# Reading a minibinder interface on a bacterial carbohydrate-binding protein

The starting design is a helical minibinder of 76 residues, modelled against a carbohydrate-binding protein from Gammaproteobacteria, possibly a single domain of it. Nothing here has been assayed: structures and effects on binding are all model predictions.

Target sequence: MSVLLGAIELPGDLRWADEFAWGPVASQVEVACNGALWVEESAQLAGRPITLESGTDAYGHWAVVSRQTVEALWTLASAPLAAPLVLVLEDGRTFNVRFRHGDGAALEATPIVHIAPHVAGDLYHITIRLLQV

Starting binder sequence: SLYEEKKRILTELILLVNDIAREVRKSDSKEAKRISREVFSKRREIVRNASKNPFTREEVEYLLEKIRIVKELASQ

Here is the predicted structure of the unmutated complex.
């Protein structure tokens, strides 16, 4: 009941926020001079966004991670041109991924309890932006 | 220190309420779901205000009692 990102174990109740917000088929449709419909389609093979997030309180739960886990994620996300990682979701689905930069930070992490100093056991909620490669 | 103990209590409360929410999602009890939403709202309020104001034993005890009720209802 967990998610694995490389060697890092994450809670299995992280939400895949954009699971069905991506188009798996590239499609182009034109009307030919004779009025017939011309359609060209192909499968998109890579570039699927995978945004995992702690979610909101609306459904009565948050996925949470320790500060130690956040620091491990930060280290991985901070390596430019790093080799792809293997993401294994809680249902067994497996993807080769990279951290996604450019449309927001690859890792966002906010402590749930705002009392300093923060230590390894402090809990955070997170957003992880990944890209299927 | 007082701050370390406060964080420890809040951390345990967050985890406990999250476990209850997962348990209630599996339950058909409408009453358990209703009370669970109240529990989560109160927990969020306590955590949100923790850096500004001390929470009280009464608030934590109230929340723990509601959690006990939800566990009982969800197990039916």
């Amino acid at each position: 009941m967990s998610v694995l990102l490389g060697a890092i174990e994450l809670p299995g109740d992280l939400r895949w926020a954009d699971e069905f917000a991506w188009g798996p088929v590239a499609s182009q449709v034109e009307v030919a001079c004779n009025g017939a419909l011309w359609v060209e389609e192909s499968a998109q093979l890579a570039g699927r966004p995978i945004t995992l997030e702690s979610g909101t309180d609306a459904y009565g739960h948050w996925a949470v991670v320790s500060r130690q886990t956040v620091e491990a994620l930060w280290t991985l996300a901070s390596a430019p041109l790093a080799a792809p990682l293997v993401l294994v979701l809680e249902d067994g689905r497996t993807f080769n991924v990279r951290f996604r930069h450019g449309d927001g930070a690859a890792l966002e992490a906010t402590p749930i309890v705002h009392i300093a100093p923060h230590v390894a056991g402090d809990l955070y909620h997170i957003t992880i932006r990944l890209l299927q490669v | 220190s007082l701050y370390e103990e406060k964080k420890r209590i809040l951390t345990e409360l967050i985890l406990l309420v999250n476990d209850i929410a997962r348990e209630v999602r599996k339950s058909d009890s409408k009453e358990a779901k209703r009370i669970s939403r109240e529990v989560f709202s109160k927990r969020r309020e306590i955590v949100r205000n923790a850096s500004k104001n001390p929470f009280t034993r009464e608030e934590v005890e109230y929340l723990l009692e509601k959690i006990r009720i939800v566990k009982e209802l969800a197990s039916q």

Helix 1 of the binder makes most of the contacts. Its early turns, from Y3 to L15, lie against target loop residues including I112, V113, I115, D122 and L123. Further along, binder N18, A21, R22 and R25 meet target W62, H61 and D13. Helix 2 rests F40 on target G60 and V47 on target I112.

Each candidate carries one or two substitutions and is compared with the reference, the best design so far.

## 1. T11N

With T11N, the candidate ranks better. Threonine at this helix 1 position packs against target L123, and so does asparagine. The amide offers different hydrogen-bonding options, but the unchanged contact leaves the gain unexplained. N11 enters the reference.

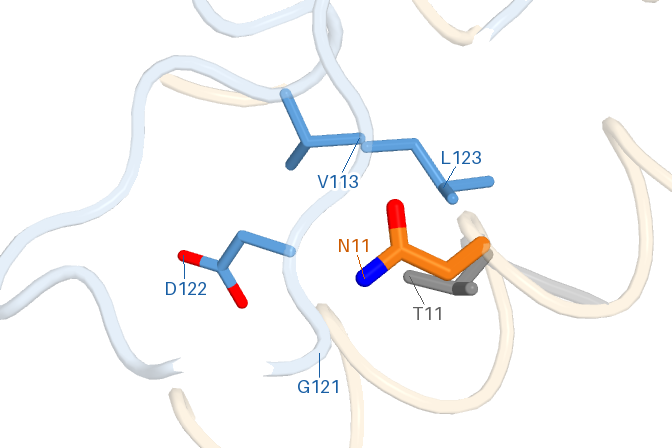
T11N beside target V113, G121, D122 and L123, with the old side chain gray, the new one orange and target residues blue. Here and below, any dashes link polar atoms that lie close in one sampled model; the text goes by what most predictions agree on, which may be fewer bonds.

## 2. R25M

R25M comes out far behind in the prediction. Binder R25 only grazes target H61 in the reference, yet with methionine the model cannot place the binder reliably. Losing the positive charge may matter, though so slight a contact hardly accounts for the drop. R25 stays.

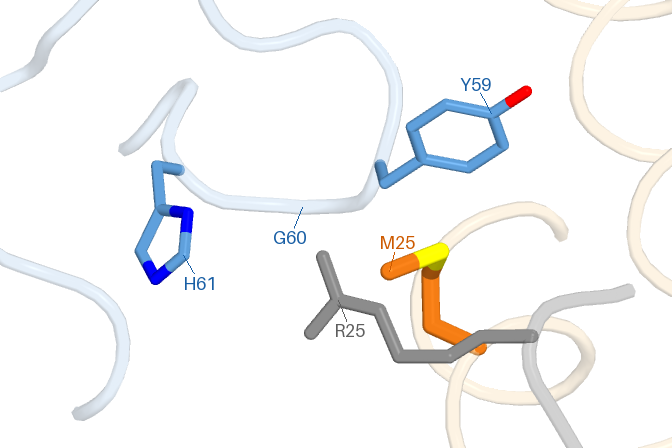
R25M near target Y59, G60 and H61.

## 3. N18D and R22Y

Together, N18D and R22Y rank far worse. In the reference, binder N18 packs on target H61 and hydrogen-bonds to the backbone of W62, while binder R22 forms a salt bridge with target D13. The candidate's pose is uncertain. Aspartate lacks asparagine's side-chain donor and tyrosine lacks arginine's charge, so either could be responsible. Neither is kept.

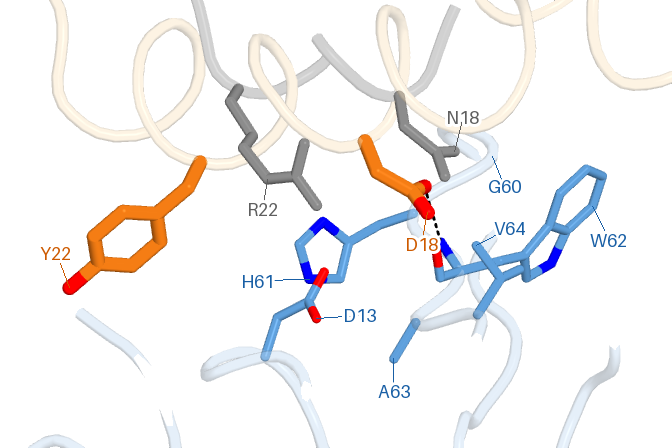
N18D and R22Y with target D13, H61 and W62.

## 4. V17W

The modelled interface deteriorates with V17W. The binder's valine just brushes target G60, and the tryptophan version has no dependable pose. A large indole ring may be hard to fit so close to the target backbone. The reference is unchanged.

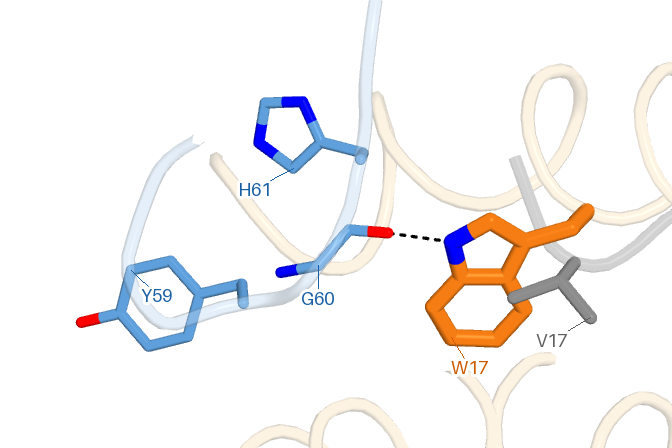
V17W next to target Y59, G60 and H61.

## 5. R43E

R43E is predicted to improve binding greatly. On helix 2, arginine forms a salt bridge with target D57, hydrogen-bonds to the G60 backbone and packs on W62. Glutamate makes no lasting contact with the target.

The gains appear on helix 1: binder R25 now pairs with target D57, and binder A21 and V24 pack on target Y59. Meanwhile, binder N18 loses its bond to the target W62 backbone, and binder R44 leaves target D57. Removing R43 plausibly frees this part of the target to settle against helix 1, so a residue rich in contacts can still stand in the way of a better arrangement. E43 is carried forward.

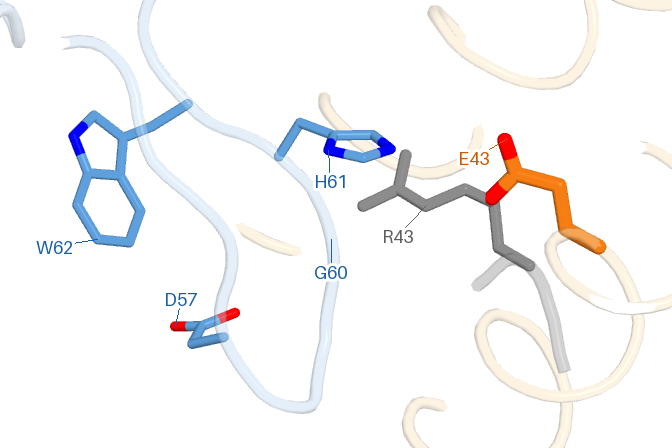
R43E with target D57, G60, H61 and W62.

## 6. K7Q

The K7Q candidate ranks far worse. Binder K7 packs on target V113, I115 and D122, hydrogen-bonds to the backbone of I115 and P117, and forms a salt bridge with D122. No trustworthy pose emerges with glutamine, which is shorter and neutral and probably cannot serve both the carboxylate and the backbone carbonyls. K7 remains.

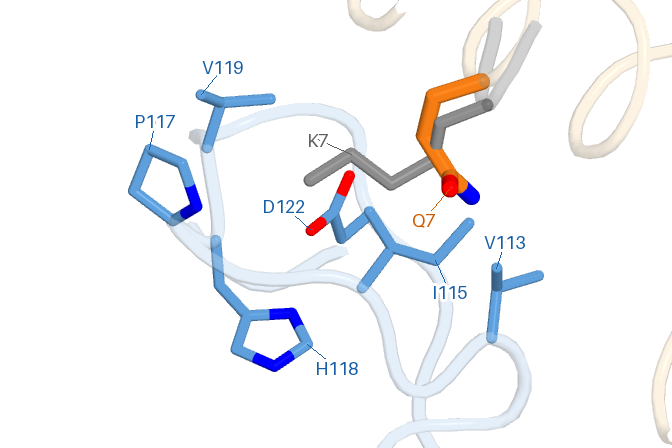
K7Q, laid onto the earlier design's pose, with target V113, I115, P117 and D122.

## 7. V24F and A50H

Combining V24F with A50H puts the candidate far behind in the prediction. Binder V24 rests on target Y59, while A50, on helix 2, scarcely reaches target I115. Both substitutions add a bulky ring, so crowding is possible, but the pose is uncertain and their effects cannot be separated. Both are dropped.

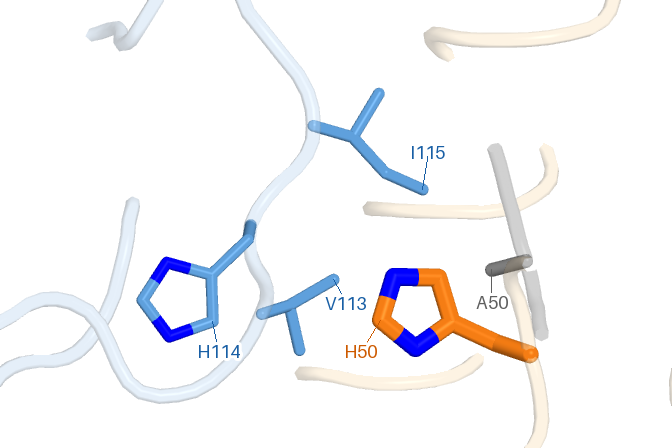
A50H near target V113, H114 and I115.

## 8. I14Q

I14Q is predicted to impair binding severely. The binder's isoleucine lies against target I112 and L123, and with glutamine the model finds no convincing placement. A polar amide is likely a poor partner for these aliphatic side chains, since burying it sheds water without supplying replacement hydrogen bonds. I14 is retained.

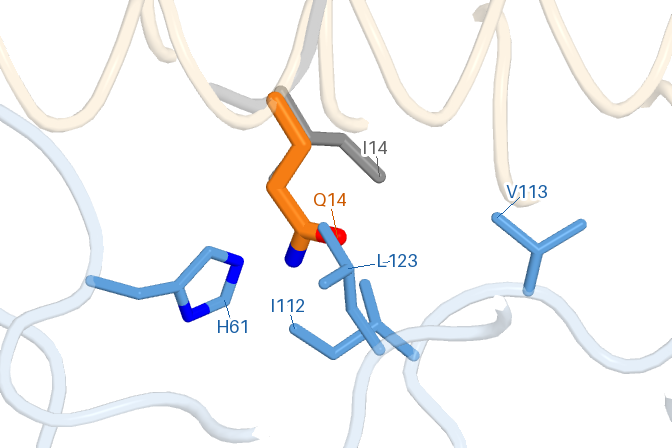
I14Q, laid onto the earlier design's pose, with target H61, I112, V113 and L123.

## 9. N11Q and V24G

With N11Q and V24G, the modelled interface deteriorates sharply. Binder N11 packs only on target L123, whereas Q11 also reaches V113 and D122 and hydrogen-bonds to D122 and the L123 backbone. Glycine, however, gives up valine's packing on target Y59 and tends to destabilize helices.

Binder N18 regains its bond to the target W62 backbone, but binder R25 loses its bond to the target G60 backbone and binder F40 leaves target T56. These losses may outweigh the gains, though neither substitution is tested alone. The reference stands.

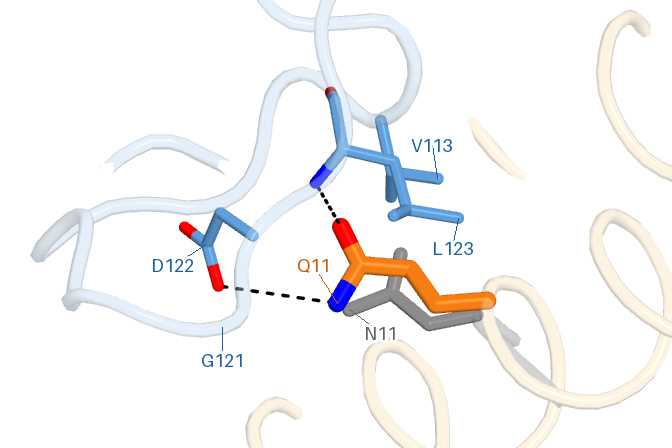
N11Q with target V113, G121, D122 and L123.

## 10. N18Q

On its own, N18Q ranks far worse. Asparagine packs on target H61 and bonds to its backbone; the longer glutamine instead bonds to the backbone of target A63 and V64 and packs on V64. Binder I14 and R44 gain contacts, but V24 leaves target Y59, and binder R25 loses target D57 and G60. The extra reach seems to shift the binder out of its earlier arrangement. N18Q is set aside.

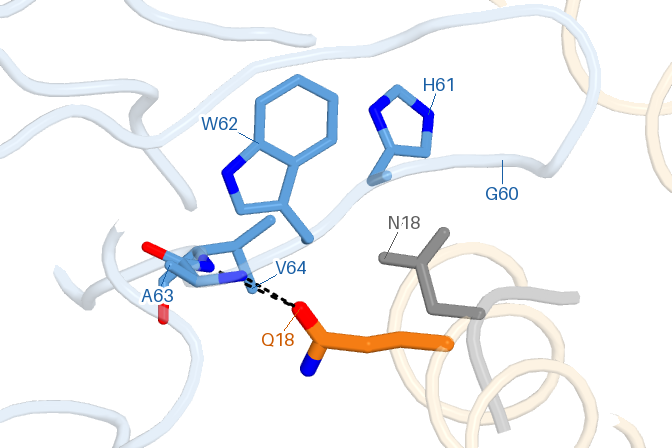
N18Q beside target H61, W62, A63 and V64.

## 11. R25K

R25K comes out far behind in the prediction. Binder R25 forms a salt bridge with target D57, packs on Y59 and bonds to the G60 backbone. Lysine holds none of these, and binder A21, V24 and K33 also lose target Y59. Since methionine fares badly too, the site appears to need more than length or charge, probably arginine's flat guanidinium with its several donors. R25 stays.

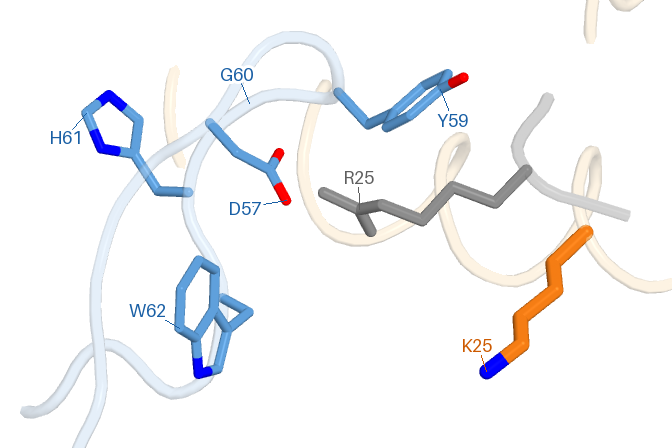
R25K with target D57, Y59 and G60.

## 12. N18Q and S36F

The candidate carrying N18Q and S36F ranks far worse. Binder Q18 trades asparagine's contacts with target H61 for packing and a backbone bond at W62. On helix 2, F36 extends serine's contact with target Y59 to A58. Binder R25 swings from target D57 and G60 to D13, and binder A21 leaves target Y59. N18Q alone also disrupts R25, so the phenylalanine need not be the cause. Neither is adopted.

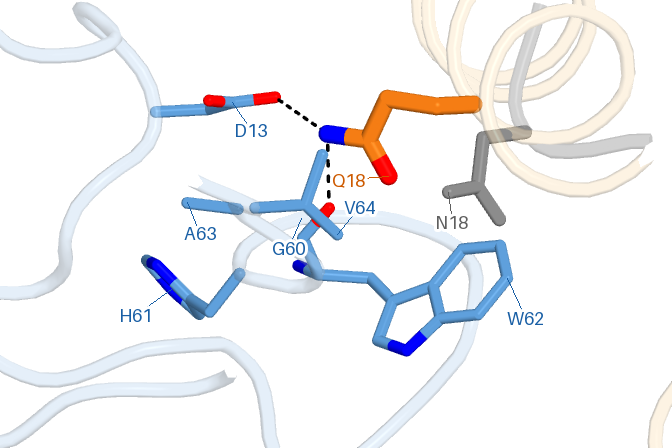
N18Q with target D13, H61 and W62.

## 13. R22E and K33R

R22E with K33R is predicted to weaken binding greatly. Binder R22 is only marginally in touch with target D13 here, and binder K33 packs on target Y59. The candidate cannot be positioned with confidence. Glutamate could repel the target's aspartate, but an effect of K33R cannot be excluded. Both are discarded.

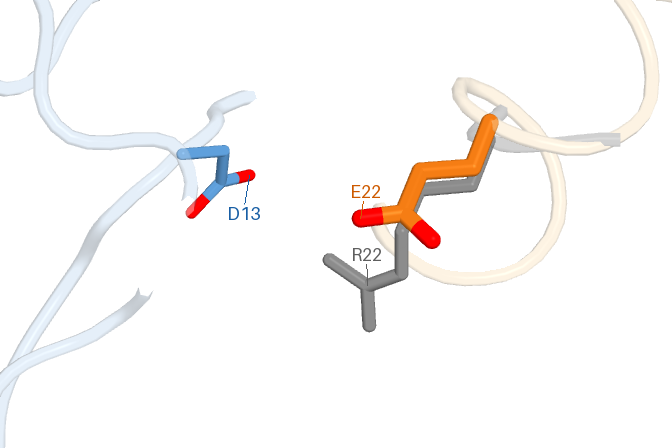
R22E, laid onto the earlier design's pose, with target D13.

## 14. V17N and N18S

The modelled interface improves with V17N and N18S. Binder V17 hardly meets target Y59, whereas N17 hydrogen-bonds to its backbone. Binder S18 keeps the bond to the target H61 backbone without asparagine's packing. Binder N11 also gains packing on target D122 and a bond to the L123 backbone. Short polar side chains seem to suit this stretch of exposed backbone, although the credit belongs to the pair. Both join the reference.

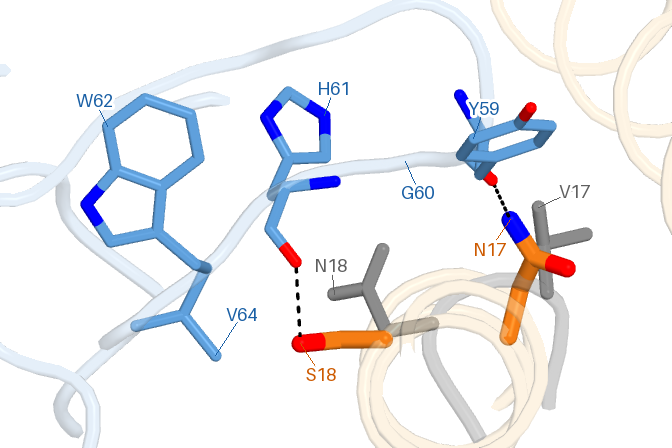
V17N and N18S beside target Y59, G60, H61 and W62.

## 15. L10E

L10E ranks far worse. The binder's leucine packs on target V113, which glutamate only skims. Binder I14 picks up target H61, but binder N11 loses target D122 and its bond to the L123 backbone, and binder R25 stops packing on target Y59. A charge beside this hydrophobic patch probably unsettles the wider interface. L10 is kept.

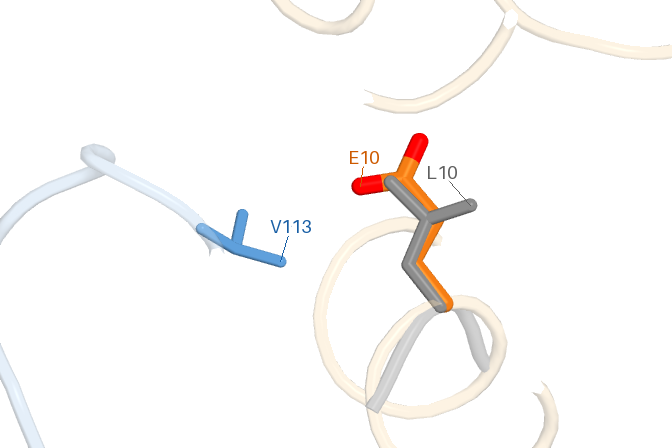
L10E next to target V113.

## 16. V24L

V24L ranks about level with the reference. Leucine packs on target Y59 just as valine does, suggesting that the ring accepts either medium-sized aliphatic partner. V24 remains.

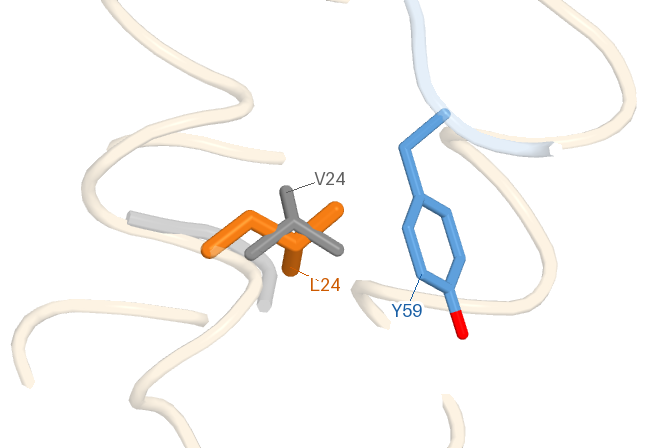
V24L against target Y59.

## The final design and what the target favors

The best design is candidate 14, which carries T11N, V17N, N18S and R43E. It ranks far better than the start, and its interface is predicted with confidence.

Final binder sequence: SLYEEKKRILNELILLNSDIAREVRKSDSKEAKRISREVFSKEREIVRNASKNPFTREEVEYLLEKIRIVKELASQ

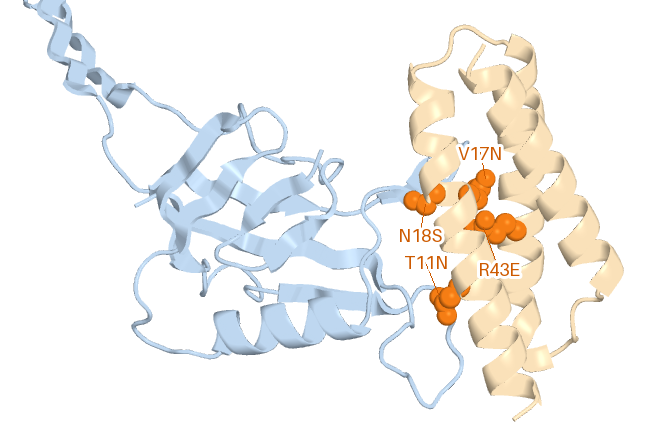
The whole final complex, with the target pale blue, the binder pale orange and side chains that differ from the start as orange spheres.

Around target I112, V113, D122 and L123, the predictions favor lysine at binder position 7 for the salt bridge and backbone bonds, hydrophobic residues at 10 and 14, and asparagine over threonine at 11.

Around target D57 to H61, they favor arginine at binder position 25, short polar residues at 17 and 18 as a pair, valine or leucine at 24, and glutamate over arginine at 43. Binder F40 spreads across this region and R22 pairs with target D13, though neither is tested alone.

The predictions argue against neutralizing binder K7, putting polar or charged groups in place of L10 or I14, and using tryptophan at 17 or glutamine at 18. In these models, new contacts do not make up for pulling binder R25 away from target D57, Y59 and G60.